Designing a minibinder against a gamma-glutamylcyclotransferase family protein

The target is a gamma-glutamylcyclotransferase family protein from Gemmataceae.

Target sequence: MKWLFVYGSLRRGQENHHWLAGQRFQGEAVTRKCYRLVQHAGYPALVVAKSEQEAQTIAGEVWEVTEECLAALDAFEEVPRLYVRQSVCLADSWPQEVEAYFLSPQQADWAAGNKMPQGKSAKSV

Starting binder sequence: MYSEEELEYMLRNLRRGINTAARLMGSASDREELRRFIRAAIRFIRAYRRVRRELEEARRRRQQ

Predicted complex (target, then binder):
Amino acid sequence: MKWLFVYGSLRRGQENHHWLAGQRFQGEAVTRKCYRLVQHAGYPALVVAKSEQEAQTIAGEVWEVTEECLAALDAFEEVPRLYVRQSVCLADSWPQEVEAYFLSPQQADWAAGNKMPQGKSAKSV
Amino acid sequence: MYSEEELEYMLRNLRRGINTAARLMGSASDREELRRFIRAAIRFIRAYRRVRRELEEARRRRQQ
């Protein structure tokens, strides 16, 4: 079992939440002020903030997920091409390490400067 | 730009994603949910083929 912080379309009531069916909700959470949301192909994506001025706290949810669920999510998020999964710093303590999907380093460079080349978003298929 | 290890990881995840989508199609609760998993499976299969080609090319470059 892994613990995952979700902050976009995987949240309850959102377009892709059906991927978390049967997984265990652990609670709402907020990140520490270390990150920023950028827009990537019309979807929010988490990046490490480059400065304190741009840093935000990001609201989301923590879910306990099976390894099978996580593998399907990694495929859906196109790990590691579009996203990478890594530890996230949350404001509150949790019983286990919590991970989140971050924009991949290559995509983060594009998002900081320019709109990404047109392609179908992983989350919209 | 992606290492052979990264491409191999992507193929493993895509294969598992295909299998998961196929299982969830069998237990879909309504027609719209079924369509979402079918679309996901098709997308994963297409992505699998693309990444496999990328891995084959990367292996050829290493052997040169």

All structures and changes in binding described here are computed predictions, not laboratory measurements.

Q: What does Gly17→Ala, in the binder's first helix, do to the starting design?

A: It is predicted to be neutral. Gly17 only grazes the target's Ala72 and Ala75. The mutant cannot be placed reliably on the target, so what the added methyl group does is unclear. The starting design remains the current lead.

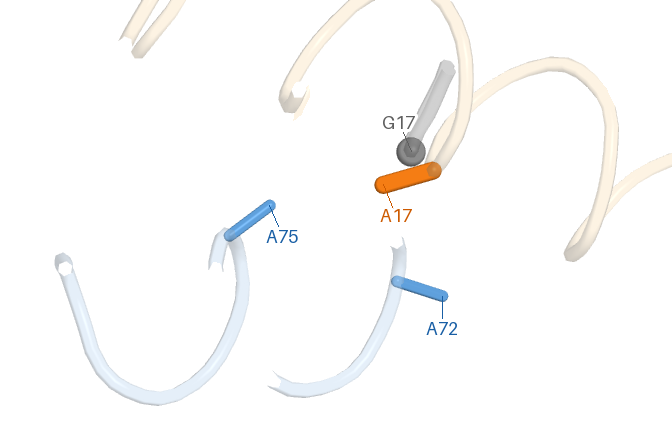
Gly17→Ala beside the target's Ala72 and Ala75, with the old residue in gray, the new one in orange and target residues in blue. These views use one predicted model apiece and draw its polar contacts as dashes; the text follows the consensus of the predictions, so the two can differ.

Q: How does Tyr9→His, in the same helix, fare?

A: The mutant ranks lower. Tyr9 hydrogen-bonds to the target's Asp74. The shorter histidine may not reach that carboxylate, though the mutant's pose is too uncertain to confirm this.

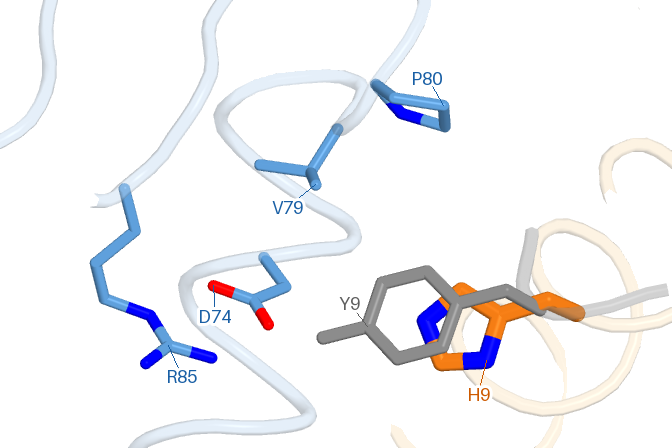
Tyr9→His with the target's Asp74, Val79, Pro80 and Arg85.

Q: What about Met1→His, at the binder's N-terminus?

A: The ranking is about the same, and the mutation is not kept. Neither residue holds a steady contact with the target. Elsewhere the binder's Leu24 comes to rest against the target's Trp19, with no evident benefit.

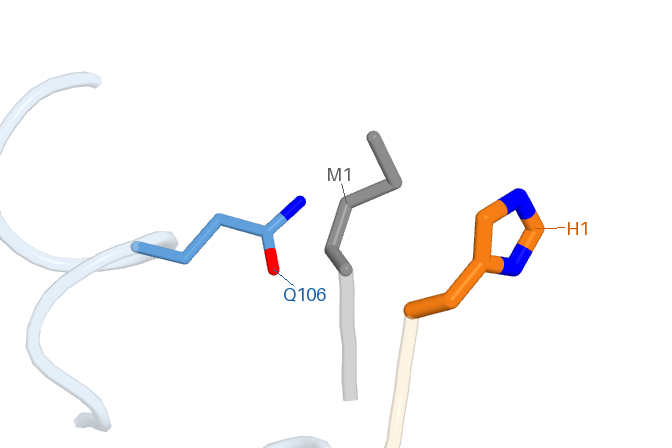
Met1→His with the target's Gln106.

Q: In the binder's second helix, what follows from Arg43→Tyr?

A: This is computed to be unfavorable. Arg43 forms a salt bridge with the target's Glu78 and a hydrogen bond to the backbone of its Phe76. No dependable pose emerges for the mutant, but tyrosine has no positive charge to offer the glutamate, which is a likely cost.

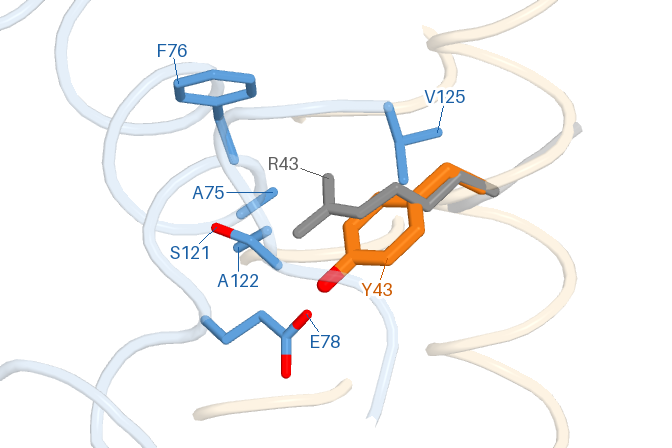
Arg43→Tyr, overlaid on the earlier design's pose, near the target's Ala75, Phe76 and Glu78.

Q: What is the effect of Tyr2→Lys, in the binder's opening loop?

A: A weaker binder is expected. Tyr2 lies against the target's Arg81 and hydrogen-bonds to that residue's backbone and to the target's Gln106. Where the lysine sits is unresolved. It removes the ring and could bring a positive charge close to the arginine, and either might hurt.

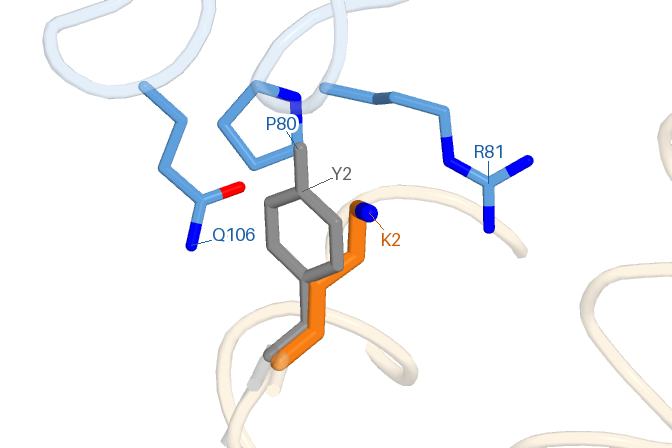
Tyr2→Lys, overlaid on the earlier design's pose, with the target's Pro80, Arg81 and Gln106.

Q: How does the complex respond to Met10→Phe, in the binder's first helix?

A: The mutation is predicted to destabilize it. Met10 nestles against Pro80 and Arg81 in a loop of the target. A rigid ring may fit there less easily than a flexible chain, although the mutant gives no trustworthy pose to inspect.

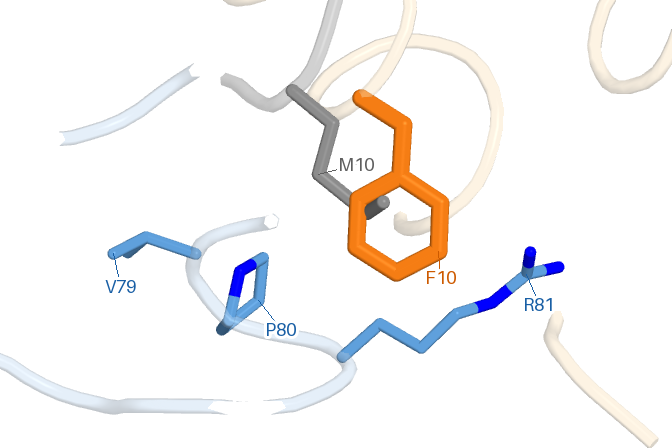
Met10→Phe with the target's Val79, Pro80 and Arg81.

Q: What happens with Met10→Tyr/Arg36→Met/Glu54→Asp, which spans both helices?

A: The combination is predicted to be deleterious. In the current lead, Met10 touches the target's Pro80 and Arg81, Arg36 leans on its His18, and Glu54 pairs with its Arg81. The mutant's contacts are uncertain. An aromatic ring at position 10 echoes the previous mutant, but the blame cannot be assigned to any one mutation.

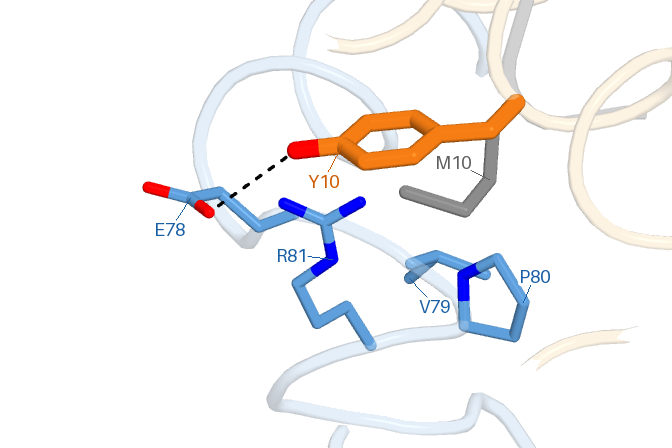
Met10→Tyr with the target's Glu78, Val79, Pro80 and Arg81.

Q: And Tyr2→Phe/Gly17→Ala/Thr20→Val, in the opening loop and first helix?

A: This mutant ranks far higher and becomes the current lead, with all three mutations carried forward. Phe2 gives up the tyrosine's hydrogen bonds and lies against the target's Pro80 as well as Arg81. Ala17 settles onto the target's Ala72, which glycine only brushed. Val20 keeps threonine's contact with that alanine and also reaches the target's Glu68.

Elsewhere in the binder, Leu24 meets the target's Trp19, Arg36 gains a hydrogen bond to the backbone of the target's Glu15, and Asn13 leaves the target's Ala75. Each mutation makes its site more hydrophobic, so closer nonpolar packing is a plausible explanation. Gly17→Ala was neutral alone, which suggests that the other mutations or the combination are needed.

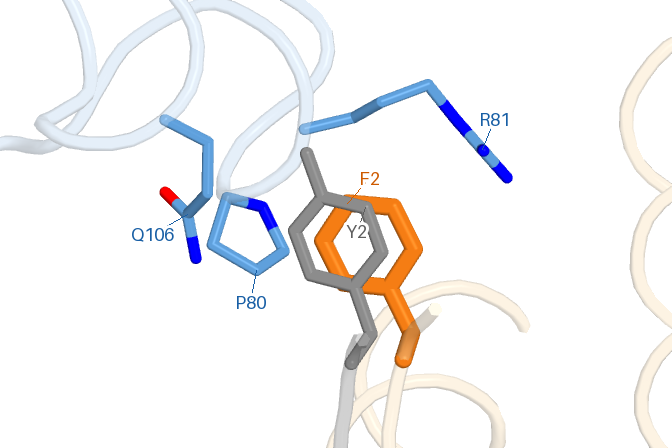
Tyr2→Phe with the target's Pro80, Arg81 and Gln106.

Q: Starting from this design, what does Glu54→Leu do in the second helix?

A: It is computed to be unfavorable. Glu54 forms a salt bridge with the target's Arg81, whereas leucine finds no lasting partner. The binder's Leu24 also loses touch with the target's Trp19. Position 54 appears to contribute through its negative charge, which a hydrocarbon side chain cannot replace.

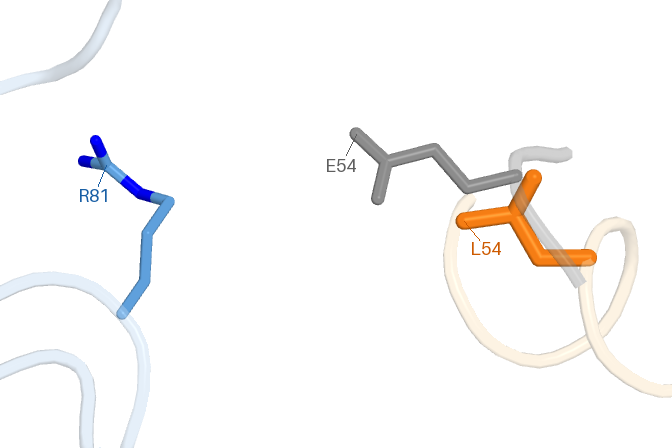
Glu54→Leu with the target's Arg81.

Q: What comes of Arg36→Gln, earlier in that helix?

A: The change is predicted to be neutral, so arginine stays. Glutamine still rests on the target's His18 but drops the hydrogen bond to the backbone of its Glu15. Neither that bond nor the positive charge seems to matter much here.

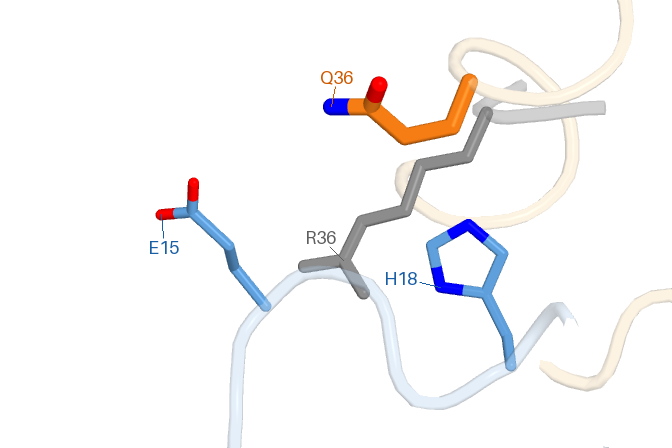
Arg36→Gln with the target's Glu15 and His18.

Q: Where does Arg50→Lys, also in the second helix, rank?

A: It ranks about level with the current lead and is not adopted. The charge is preserved, and neither side chain engages the target consistently in this comparison.

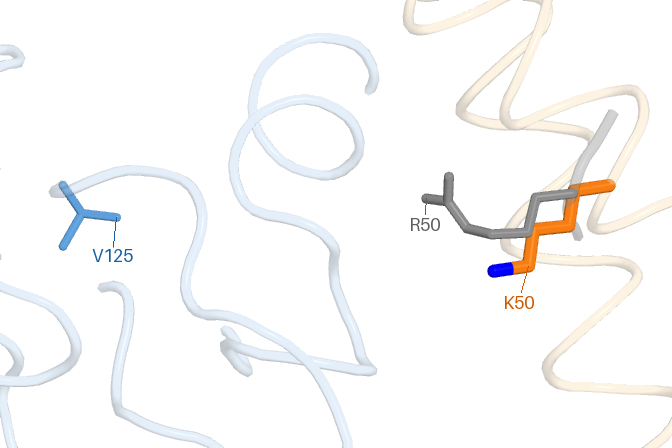
Arg50→Lys with the target's Val125.

Q: What is the result of Ala17→Val/Phe37→Leu/Glu54→Ile?

A: This mutant is expected to be a much weaker binder. In the current lead, Ala17 sits on the target's Ala72, Phe37 in the second helix covers the target's His18 and Trp19, and Glu54 pairs with the target's Arg81. The mutant has no well-defined placement. Valine may crowd its site, leucine lacks a flat aromatic face, and isoleucine cannot form a salt bridge, but these possible costs cannot be separated.

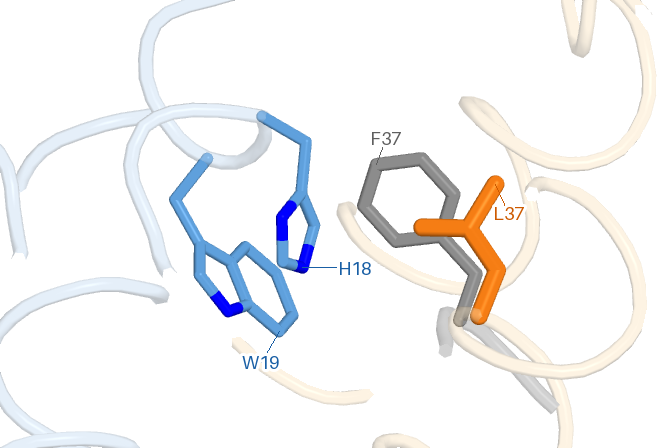
Phe37→Leu, overlaid on the earlier design's pose, with the target's His18 and Trp19.

Q: What about Phe44→Leu, midway along the second helix?

A: It is predicted to be strongly deleterious. Phe44 fits against the target's Trp19, Ala75 and Phe76, bridging helical segments that are far apart in sequence. Leucine still touches the tryptophan and alanine but no longer reaches the phenylalanine. Hydrophobicity alone is apparently insufficient, and the size and shape of the ring probably matter.

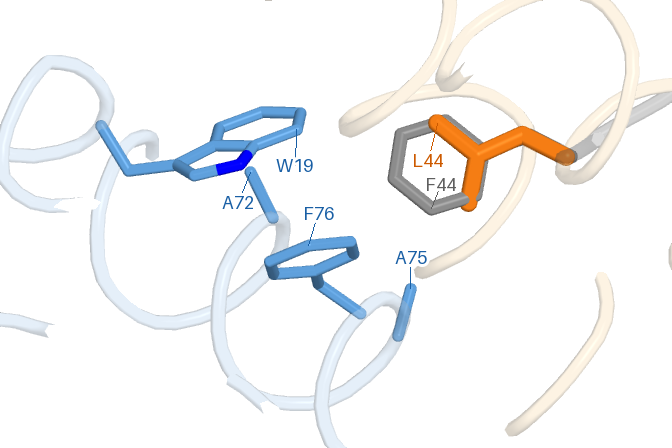
Phe44→Leu with the target's Trp19, Ala72, Ala75 and Phe76.

Q: Two turns farther along, how does Val51→Thr fare?

A: It is predicted to stabilize the complex, and the mutant becomes the current lead. Valine only skims the target's Arg81, while threonine hydrogen-bonds to it. The two side chains are nearly the same shape, so the gain probably comes from offering the arginine a hydroxyl in place of a methyl group.

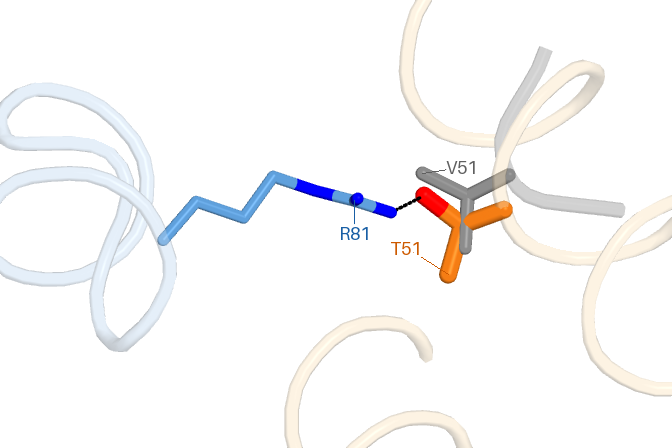
Val51→Thr with the target's Arg81.

Q: What does Asn13→Phe/Arg43→Leu/Phe44→Tyr do?

A: The mutant ranks far lower. In the current lead, Asn13 in the first helix touches the target's Ala71, Arg43 engages its Phe76 and Glu78, and Phe44 lies on its Trp19, Ala75 and Phe76. The new contacts cannot be read with confidence. Leucine removes the charge at position 43, as tyrosine did earlier, while Tyr44 may push a hydroxyl into a nonpolar patch and Phe13 adds bulk. Any of these could contribute.

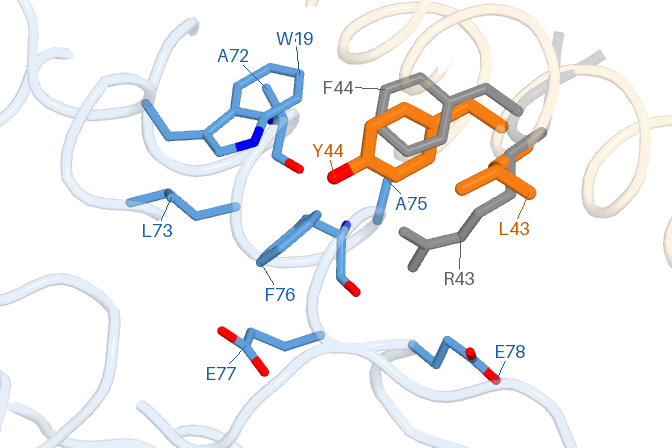
Arg43→Leu/Phe44→Tyr, overlaid on the earlier design's pose, near the target's Trp19, Ala75, Phe76 and Glu78.

Q: Back in the first helix, what follows from Met10→Ile?

A: The mutation is computed to be unfavorable. Isoleucine keeps methionine's contact with the target's Pro80 but loses the one with its Arg81. Together with the aromatic mutants, this suggests that position 10 suits a long, flexible side chain.

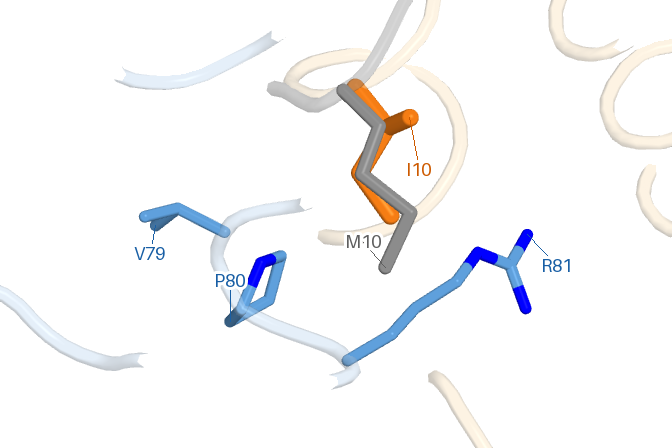
Met10→Ile with the target's Val79, Pro80 and Arg81.

Q: How does Met10→Gln/Asn13→Gln/Val20→Thr, all in that helix, compare?

A: The set is predicted to be neutral and is not carried forward. Gln10 lies against the target's Pro80 and hydrogen-bonds to its Arg81, consistent with a preference for a flexible chain. Gln13 scarcely reaches the target's Ala71, on which asparagine rested. Thr20 keeps valine's contacts with the target's Glu68 and Ala72 and adds a hydrogen bond to that glutamate's backbone.

Meanwhile, the binder's Arg16 leaves the target's Ala71, its Arg23 loses a salt bridge to the target's Glu68, and its Thr51 loses the bond to the target's Arg81. The gains and losses may simply cancel.

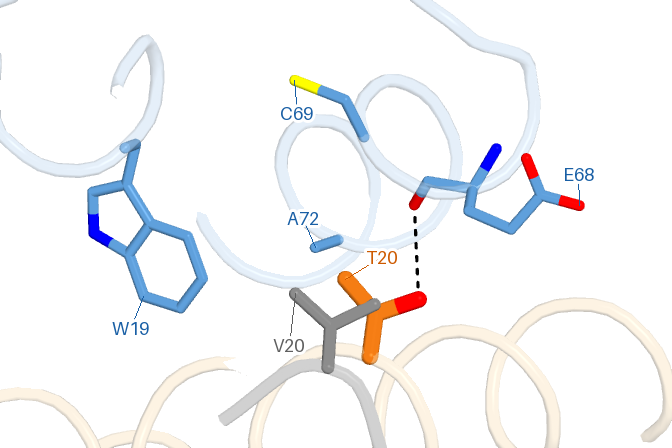
Val20→Thr with the target's Trp19, Glu68, Cys69 and Ala72.

Q: What is the effect of Arg16→Ile, also in the first helix?

A: It is predicted to be highly beneficial, and the mutant becomes the current lead. Arg16 rests against the target's Ala71 without forming a salt bridge. Isoleucine keeps that contact and also presses against the target's Glu68. A compact hydrophobic side chain may cover this helical surface better than a long, mobile, charged one, even with an acidic residue nearby.

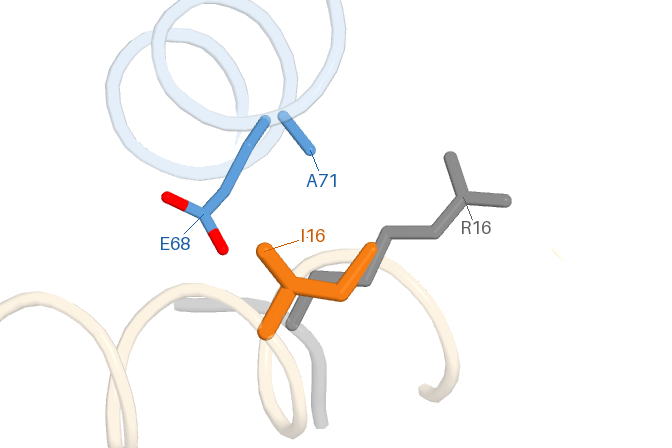
Arg16→Ile with the target's Glu68 and Ala71.

The best design overall carries Tyr2→Phe/Arg16→Ile/Gly17→Ala/Thr20→Val/Val51→Thr. It ranks far higher than the starting design, and its interface is predicted with confidence.

Final binder sequence: MFSEEELEYMLRNLRIAINVAARLMGSASDREELRRFIRAAIRFIRAYRRTRRELEEARRRRQQ

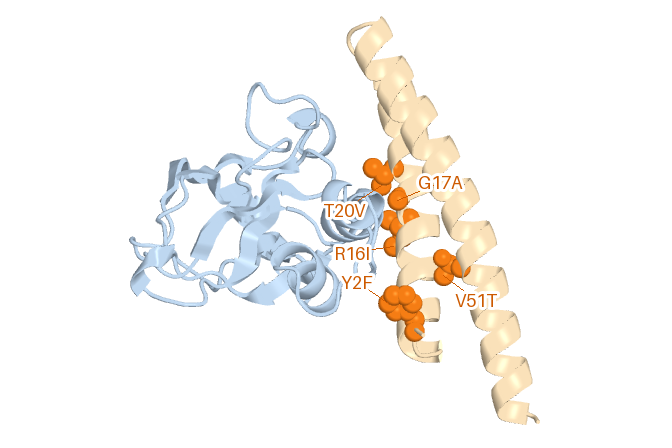
The whole final complex, with the target in pale blue, the binder in pale orange and the side chains that differ from the start as orange spheres.

Against this target, the predictions favor an aromatic center on the binder's second helix. Phe44 covers the target's Trp19, Ala75 and Phe76, supported by Phe37 on the target's His18 and Trp19, although Phe37 was never changed alone. On the first helix they favor compact nonpolar residues facing the target's Glu68, Ala71 and Ala72: clearly Ile16, and less certainly Ala17 and Val20, which arrived as part of a group.

Around the target's Pro80 and Arg81, the predictions favor a ring at binder position 2, a long flexible chain at 10, a small hydrogen-bonding residue at 51 and glutamate at 54. They also favor keeping the binder's Tyr9 for the target's Asp74 and its Arg43 for the target's Glu78, while binder positions 1, 36 and 50 tolerate the single mutations tried. The changes to avoid in the binder are lysine at 2, histidine at 9, an aromatic residue or isoleucine at 10, loss of the charge at 43 or 54, and especially leucine in place of the ring at 44.